# Fitting a helical minibinder to RsfS

A tryptophan on a β-strand is the landmark of this site on the ribosomal silencing factor RsfS, a bacterial protein from the Terrabacteria group. Around it lie aromatic and aliphatic side chains, loop backbone and a scattering of charges.

Target sequence: MCTYTEPDWEDVIEPANLARKIAAIASDALATEILVLDIHELSTIADYFVIGSTGNPRHLRAVTEKIGRELREDGIHPLRVEGQPETGWIVLDYGSIIVHMFTEEQRAFYRLEELWSGAQRLLLIQ

Starting 64-residue minibinder: MSDRDLEKFLNTMRELAEHRAEPIERVLESSDPETIEEEIEEVLHGFGILFRLAIRRFLREVNR

Predicted starting complex, target first:
Amino acid sequence: MCTYTEPDWEDVIEPANLARKIAAIASDALATEILVLDIHELSTIADYFVIGSTGNPRHLRAVTEKIGRELREDGIHPLRVEGQPETGWIVLDYGSIIVHMFTEEQRAFYRLEELWSGAQRLLLIQ
Amino acid sequence: MSDRDLEKFLNTMRELAEHRAEPIERVLESSDPETIEEEIEEVLHGFGILFRLAIRRFLREVNR
Repeated sequence: MCTYTEPDWEDVIEPANLARKIAAIASDALATEILVLDIHELSTIADYFVIGSTGNPRHLRAVTEKIGRELREDGIHPLRVEGQPETGWIVLDYGSIIVHMFTEEQRAFYRLEELWSGAQRLLLIQ
Repeated sequence: MSDRDLEKFLNTMRELAEHRAEPIERVLESSDPETIEEEIEEVLHGFGILFRLAIRRFLREVNR
């Protein structure tokens, strides 16, 4: 009998649900000010952004590694990873979803979410 | 590629270019002259990430 763990493909395939799952993973790792933006109508960069804050570079590394691990368990891999924990900004490019994890200082410096102030905010976790 | 898709892409590029100026202005107003170039390079690098994401997404859409 072929045992298969059916992938939870509805969660994997639907980008909005995946963006919410990424936000939940970041929250479980104690990231703060987690924001899910629907930017599909405003931009060609992606359909969704997930933006979050961390306390320091070690925390930034831990959060982004946890996101990577849990999504990999679901068969989801990033197209690209940019940045390093010591820079205070890591980007995980999942195609239709771009994850931006920052240290608090770099989040305030770039003010990335202001570029998308007209976007629908699907989720905010303080 | 539709005209709507191209217009949306060009608008994204314009918005990114406009918002790049604000952090540069903050660096120029508040930074030590000895570090100012390095700080500006860091701003440009950060926005370079966003520009590359936009271009890569657009090229993927064109190549479908």

All structures and binding effects here were computed, not measured, with each verdict reflecting how a structure prediction model rated the interface.

In the starting model, the binder's first helix ran from the target's loop around Thr44 to its Phe109. The second helix crossed the target strands bearing Trp89 and Asp93. Each candidate was made from the best design so far, called the parent, and all mutations were in the binder.

## 1. p.Phe47His

Predicted affinity decreased with p.Phe47His. In the parent, Phe47 on the second helix rested against the target's Tyr110. The mutant could not be placed reliably, so its contacts were unknown, but histidine's more polar ring may have been a poorer partner for that tyrosine.

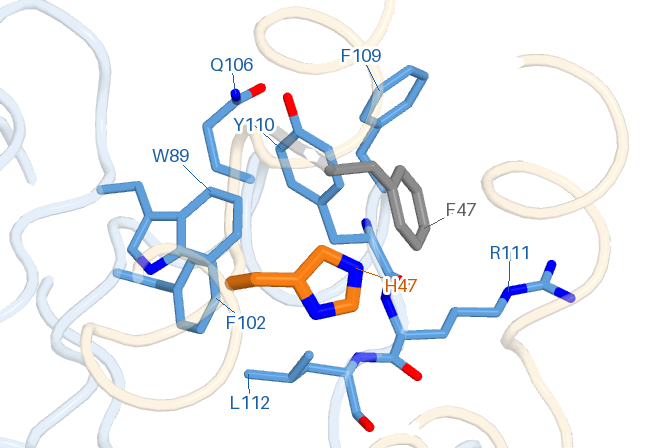
The p.Phe47His mutation laid onto the parent's pose, with the old side chain gray, the new one orange, and target residues including Phe109 and Tyr110 blue. The close-ups each come from a single predicted structure, whose polar contacts are dashed; some don't hold up in repeat predictions, and the text doesn't count them.

## 2. p.Leu53Asn

The p.Leu53Asn mutation left predicted affinity about the same, and the parent stayed. On the binder's second helix, Leu53 had touched the target's Asp93 and Ile98, while asparagine reached only Ile98. A hydrophobic side chain was apparently not essential here.

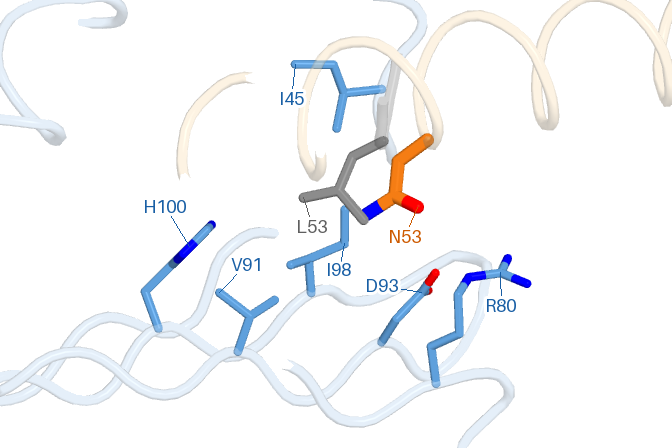
A close-up of p.Leu53Asn with target residues Val91, Asp93 and Ile98.

## 3. p.Leu53Trp

At the same position, p.Leu53Trp was expected to hurt binding. Leucine had fitted against the target's Asp93 and Ile98, whereas tryptophan yielded no dependable arrangement. Since asparagine had been tolerated, the bulk of the double ring was a plausible cause.

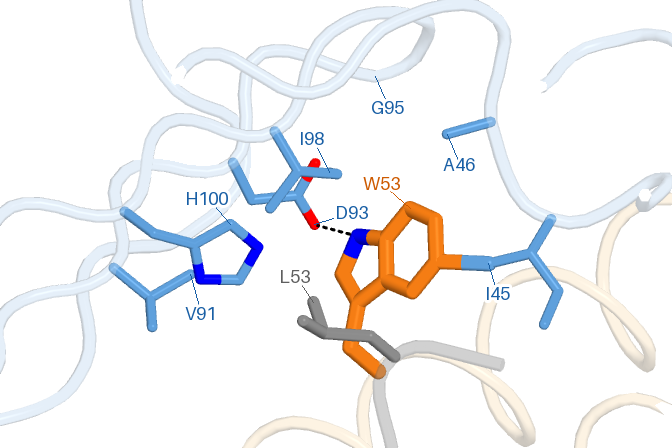
The p.Leu53Trp mutation among target residues Ile45, Asp93 and Ile98.

## 4. p.Leu16Trp

On the first helix, p.Leu16Trp lowered predicted affinity. The binder's Leu16 had only grazed the target's Ile45, Leu115 and Trp116, and with tryptophan the binding geometry became uncertain. A loose contact does not necessarily mean there is room for a large ring.

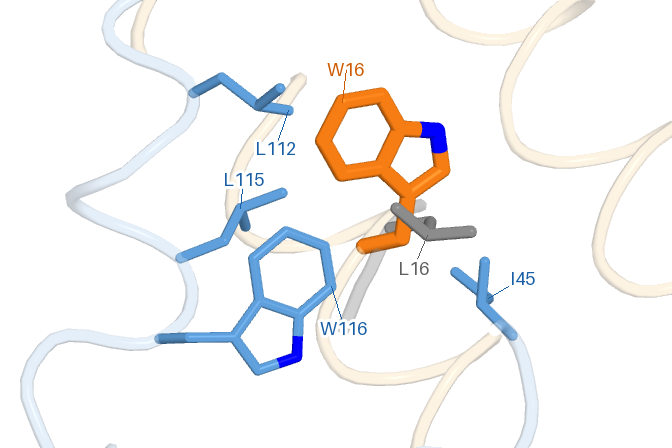
A view of p.Leu16Trp beside target residues Ile45, Leu115 and Trp116.

## 5. p.Leu16Phe and p.Arg56Tyr

Pairing p.Leu16Phe with p.Arg56Tyr decreased predicted affinity. Arg56, on the binder's second helix, had lain against the target's Arg80 despite their shared positive charge. Tyrosine removed that pairing of like charges, yet no trustworthy complex emerged. A ring at binder position 16 may again have fitted poorly, though either mutation could have been responsible.

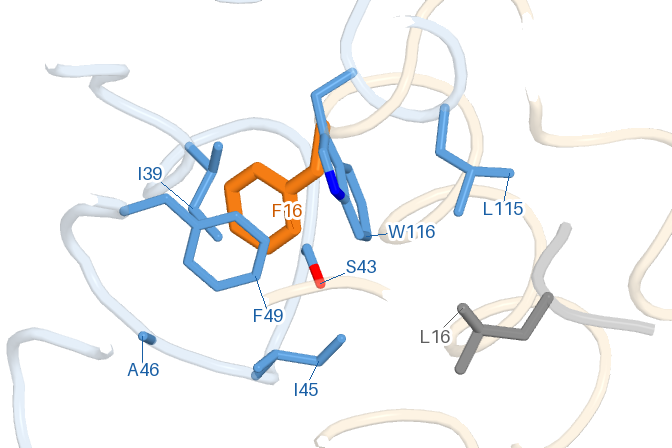
The p.Leu16Phe mutation overlaid on the parent's pose, near target residues Ile45, Leu115 and Trp116.

## 6. p.Lys8His, p.Gly46Glu and p.Ala54Tyr

Together, p.Lys8His, p.Gly46Glu and p.Ala54Tyr were expected to hurt binding. Lys8, on the binder's first helix, had hydrogen-bonded to the backbone of the target's His40. On the second helix, Gly46 had skimmed the target's Trp89 and Tyr110, and Ala54 had sat against its Ile45.

The mutant's placement was unresolved. Losing lysine's reach, putting a charge beside aromatic rings and crowding the alanine's space were all possible explanations.

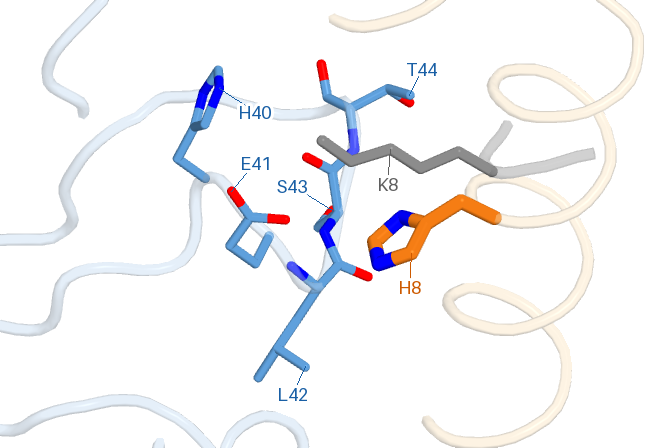
The p.Lys8His mutation on the parent's pose, beside target residues His40 through Thr44.

## 7. p.Pro23Thr

Predicted affinity increased greatly with p.Pro23Thr, and this candidate became the parent. Both side chains met the target's Phe109, so the contact changes lay elsewhere. The binder's Thr12 gained a hydrogen bond to target Thr44, its Leu16 settled against target Trp116, and its Arg26 against target Arg111. Losses included the salt bridge between binder Glu22 and target Arg111.

Proline cannot donate a helical backbone hydrogen bond, so replacing it may have let the first helix sit better along the target.

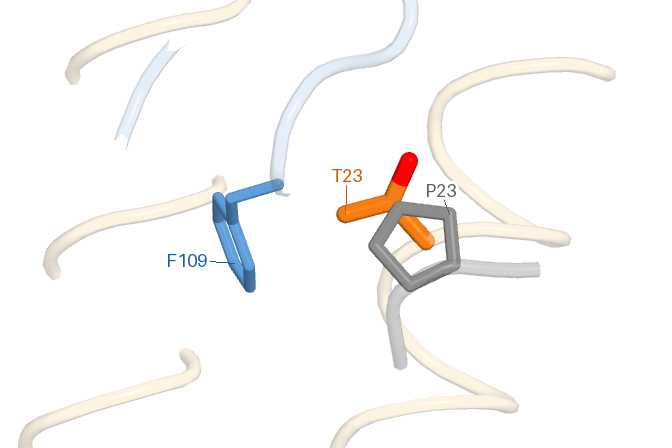
A close-up of p.Pro23Thr with the target's Phe109.

## 8. p.Arg56Gln, p.Arg57Lys and p.Arg64Leu

The combination of p.Arg56Gln, p.Arg57Lys and p.Arg64Leu reduced predicted affinity. The binder's Gln56 hydrogen-bonded to target Arg80 but lacked arginine's salt bridge to target Glu82. Its neighbor Lys57 still touched the target's Ile45, without arginine's contact with Ala46 or salt bridge to Asp47. The binder's terminal residue 64 had no lasting contact in either form. Lost charge pairs may have outweighed the new hydrogen bond.

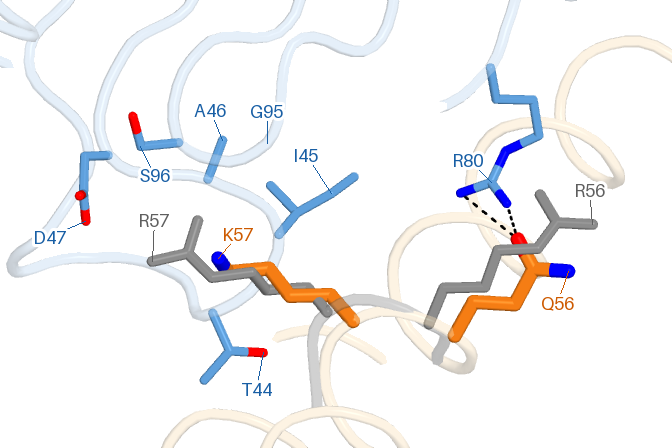
The p.Arg56Gln and p.Arg57Lys mutations with target residues Ile45, Asp47 and Arg80.

## 9. p.Arg57Lys

Alone, p.Arg57Lys made little difference to predicted affinity and was not kept. Lysine gave up the salt bridge to the target's Asp47 but hydrogen-bonded to the backbone of its Gly95, perhaps in compensation. That suggested the previous decline came from binder position 56, or from the mutations in combination.

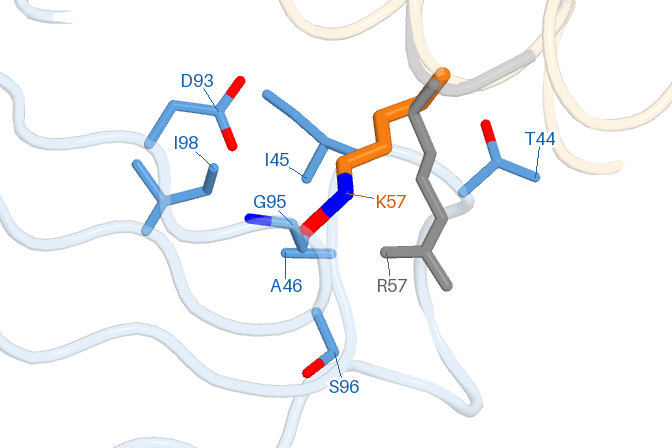
A view of p.Arg57Lys with target residues Ile45, Ala46 and Gly95.

## 10. p.Glu15Ala

The p.Glu15Ala mutation was expected to help binding and was carried forward. Glu15, on the binder's first helix, had brushed the target's Leu42, Leu115 and Trp116, while alanine kept only a faint contact with Leu115. No new contact explained the gain. Removing a charge from the edge of a hydrophobic patch may have lowered the cost of shedding water.

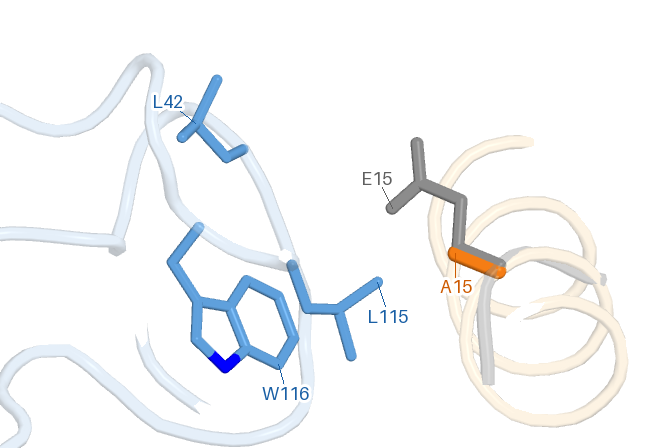
The p.Glu15Ala mutation beside target residues Leu42, Leu115 and Trp116.

## 11. p.Leu50Glu and p.Leu53Phe

Predicted affinity fell sharply with p.Leu50Glu and p.Leu53Phe. On the binder's second helix, Leu50 had leaned on the target's Trp89, and Leu53 on the target's Ile45, Asp93 and Ile98. The mutant had no convincing placement. Burying a carboxylate beside tryptophan was probably costly, and phenylalanine may have crowded position 53, but the effects were not separated.

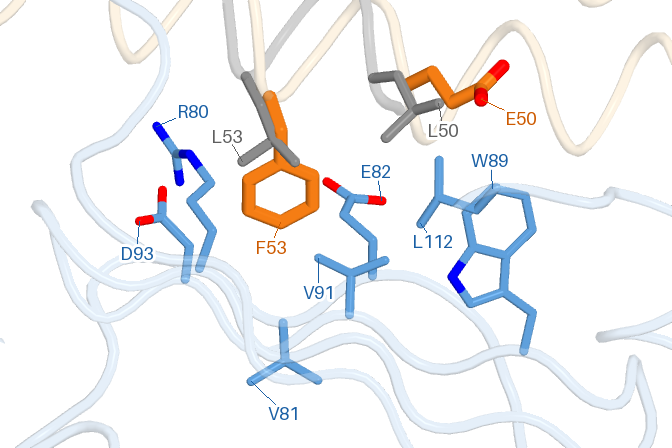
The p.Leu50Glu and p.Leu53Phe mutations with target residues Trp89, Val91 and Asp93.

## 12. p.Gly46Met and p.Leu53Lys

With p.Gly46Met and p.Leu53Lys, predicted affinity increased, and both joined the parent. Where glycine had hardly reached the target, methionine lay against its Gly83 and Trp89. Lysine preserved leucine's contacts while adding a salt bridge to target Asp93 and a hydrogen bond to the backbone of target Gly95.

Lysine's hydrocarbon stem and charged tip seemed well matched to this mixed surface, although neither mutation was tested alone.

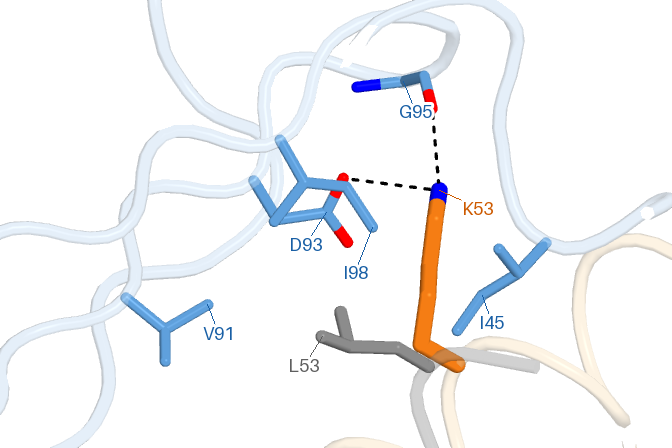
A close-up of p.Leu53Lys with target residues Ile45, Asp93, Gly95 and Ile98.

## 13. p.Ser30Asp

Predicted affinity held steady with p.Ser30Asp, so the parent was retained. Neither side chain at this first-helix position made a persistent contact with the target, which probably left the new charge little to influence.

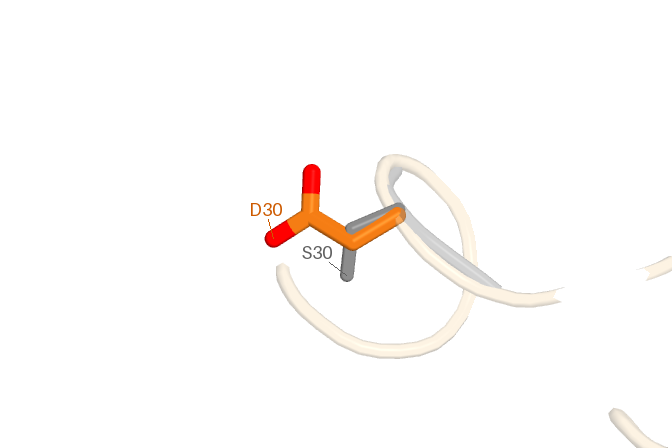
The p.Ser30Asp mutation, with no target residue near enough to draw.

## 14. p.Ala15Trp, p.Met46Ile and p.Lys53Ile

Combining p.Ala15Trp, p.Met46Ile and p.Lys53Ile was expected to hurt binding badly. The binder's Trp15 reached the target's Leu42 and Trp116, and its Ile46 kept target Trp89 while trading Gly83 for Tyr110. Binder Ile53 stayed against the target's Ile45 and Ile98 but lost lysine's bonds to Asp93 and Gly95. Those polar losses offered one explanation, and the added hydrophobic contact did not rescue the design.

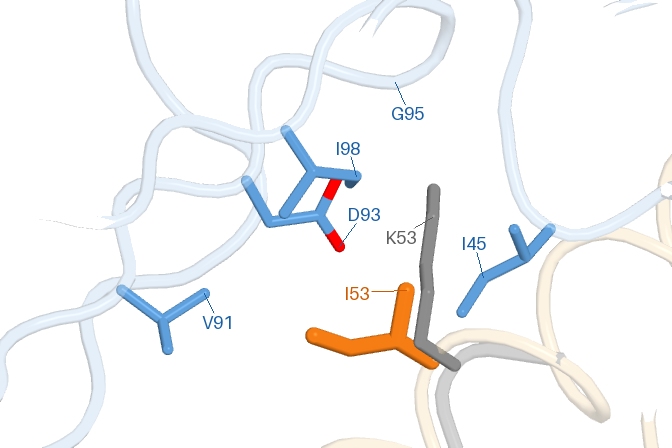
A view of p.Lys53Ile with target residues Ile45, Asp93, Gly95 and Ile98.

## 15. p.Asn11Arg

The p.Asn11Arg mutation had essentially no effect on predicted affinity and was set aside. Asparagine, on the binder's first helix, had made no consistent contact. Arginine only just reached the target's Glu41 and Leu42, forming no salt bridge despite the nearby opposite charge.

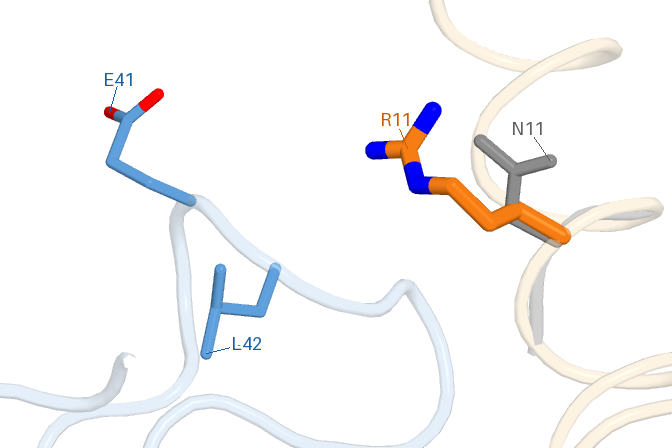
The p.Asn11Arg mutation near target residues Glu41 and Leu42.

## 16. p.Ile49Phe and p.Leu50Val

Introducing p.Ile49Phe and p.Leu50Val into the second helix caused a large decrease in predicted affinity. Isoleucine had touched the target's Glu82 and Val91, and phenylalanine spread farther, onto its charged Arg80 and Asp93. The shorter valine scarcely reached target Trp89. Weaker contact with that tryptophan, a bulky ring among charges, or valine's poorer helix propensity could each have contributed.

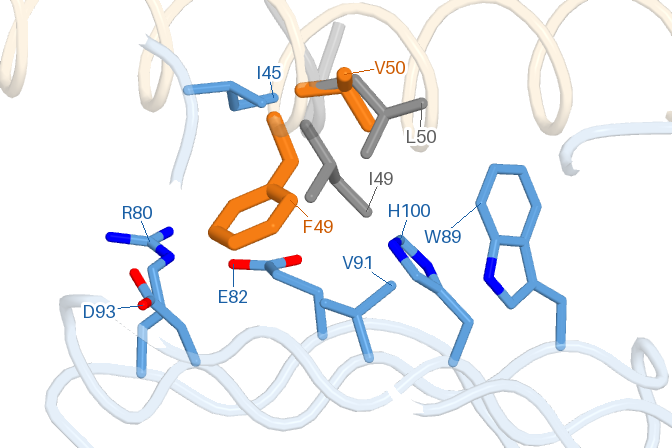
The p.Ile49Phe and p.Leu50Val mutations with target residues Arg80, Glu82, Trp89 and Asp93.

## 17. p.Leu16Lys, p.Arg26Gln and p.Arg57Glu

With p.Leu16Lys, p.Arg26Gln and p.Arg57Glu, predicted affinity dropped steeply. In the parent, Leu16 had sat lightly by target Leu115, Arg26 had hydrogen-bonded to the backbone of target Phe109, and Arg57 had paired with target Asp47. The new complex could not be modelled with confidence. Glutamate may have repelled Asp47, a problem lysine at position 57 would not have had, but the other mutations could also have mattered.

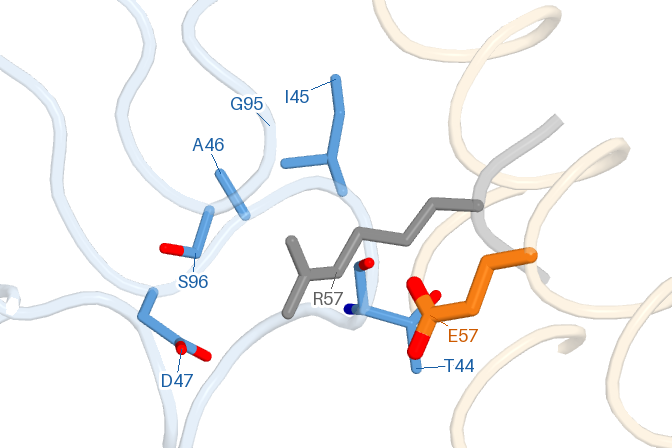
The p.Arg57Glu mutation laid onto the parent's pose, with target residues Thr44, Asp47 and Gly95.

## 18. p.Asp5Leu, p.Ile49Ala and p.Arg64Gln

The trio of p.Asp5Leu, p.Ile49Ala and p.Arg64Gln raised predicted affinity and gave a new parent. Binder position 5, on the first helix, still only grazed target Thr44, and position 64 stayed out of steady contact. The new alanine kept the target's Glu82 but released its Val91.

Elsewhere, the binder's Lys8 gained contact with target Leu42, and its Thr12 met target Trp116 and hydrogen-bonded to the backbone of target Thr44. The binder may have settled differently, since the mutated residues' own contacts did not explain the gain.

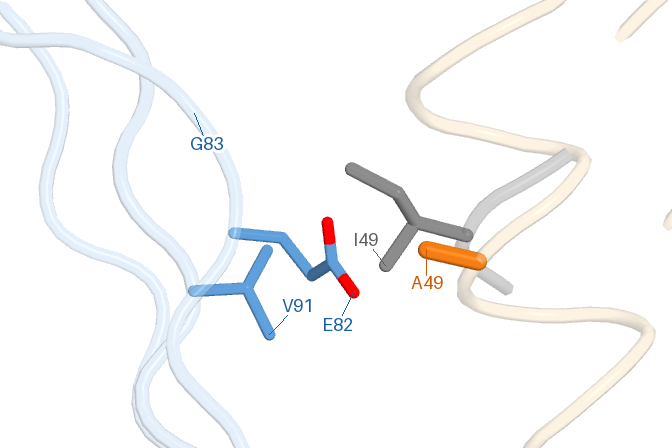
A close-up of p.Ile49Ala with target residues Glu82, Gly83 and Val91.

## 19. p.Val27Met and p.Val43Ile

After p.Val27Met and p.Val43Ile, predicted affinity was about unchanged, and neither was adopted. Methionine on the first helix met the target's Phe109 as valine had. Isoleucine on the second kept target Tyr110 and added Phe109, but the binder's Thr12 and Ala15 lost touch with target Trp116. Gains and losses may have cancelled.

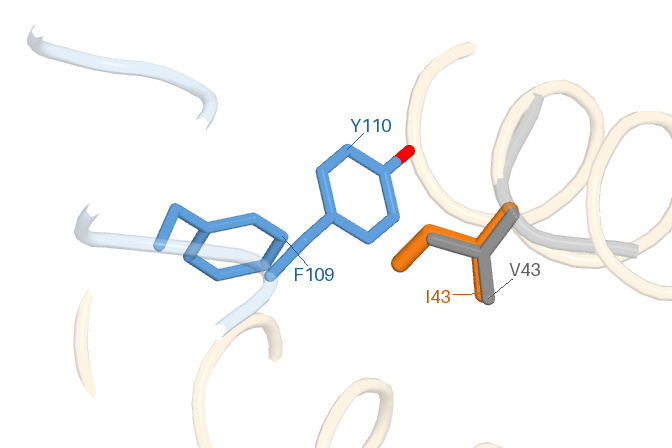
The p.Val43Ile mutation beside target residues Phe109 and Tyr110.

## The resulting design

Candidate 18 was the best overall, with predicted binding far better than the starting design's. It carried p.Asp5Leu, p.Glu15Ala, p.Pro23Thr, p.Gly46Met, p.Ile49Ala, p.Leu53Lys and p.Arg64Gln.

Final sequence: MSDRLLEKFLNTMRALAEHRAETIERVLESSDPETIEEEIEEVLHMFGALFRKAIRRFLREVNQ

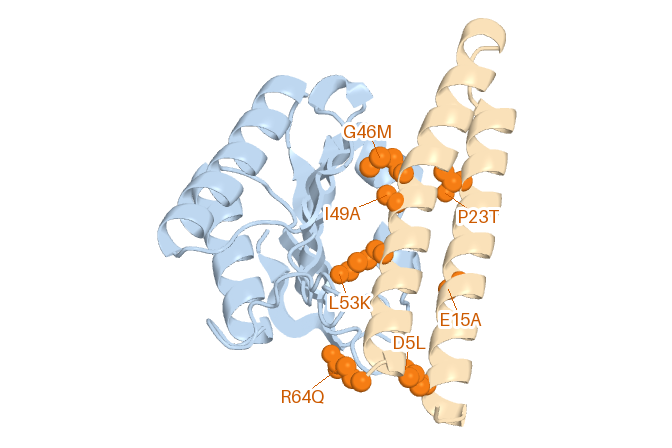
The whole final complex, with the target pale blue, the binder pale orange and side chains that differ from the start as orange spheres.

## What RsfS wants from a binder

On the binder's first helix, the predictions favored threonine over proline at 23, against target Phe109, and alanine over glutamate at 15, beside target Leu115 and Trp116. These were the only gains traced to single mutations. The binder's Lys8, Thr12, His19 and Arg26 supplied modelled hydrogen bonds, mostly to target backbone.

On the second helix, they favored a hydrophobic middle, with Met46 and Leu50 against target Trp89 and Phe47 against target Tyr110, alongside a small Ala49. Positive charges followed, with Lys53 facing target Asp93 and Arg57 facing target Asp47, though lysine also served at 57. Several of these preferences rested on combined mutations and were less certain.

The predictions argued against tryptophan at binder positions 16 and 53 and histidine at 47. More tentatively, they disfavored glutamate at 46, 50 or 57, a large ring at 49 and a shortened side chain at 50.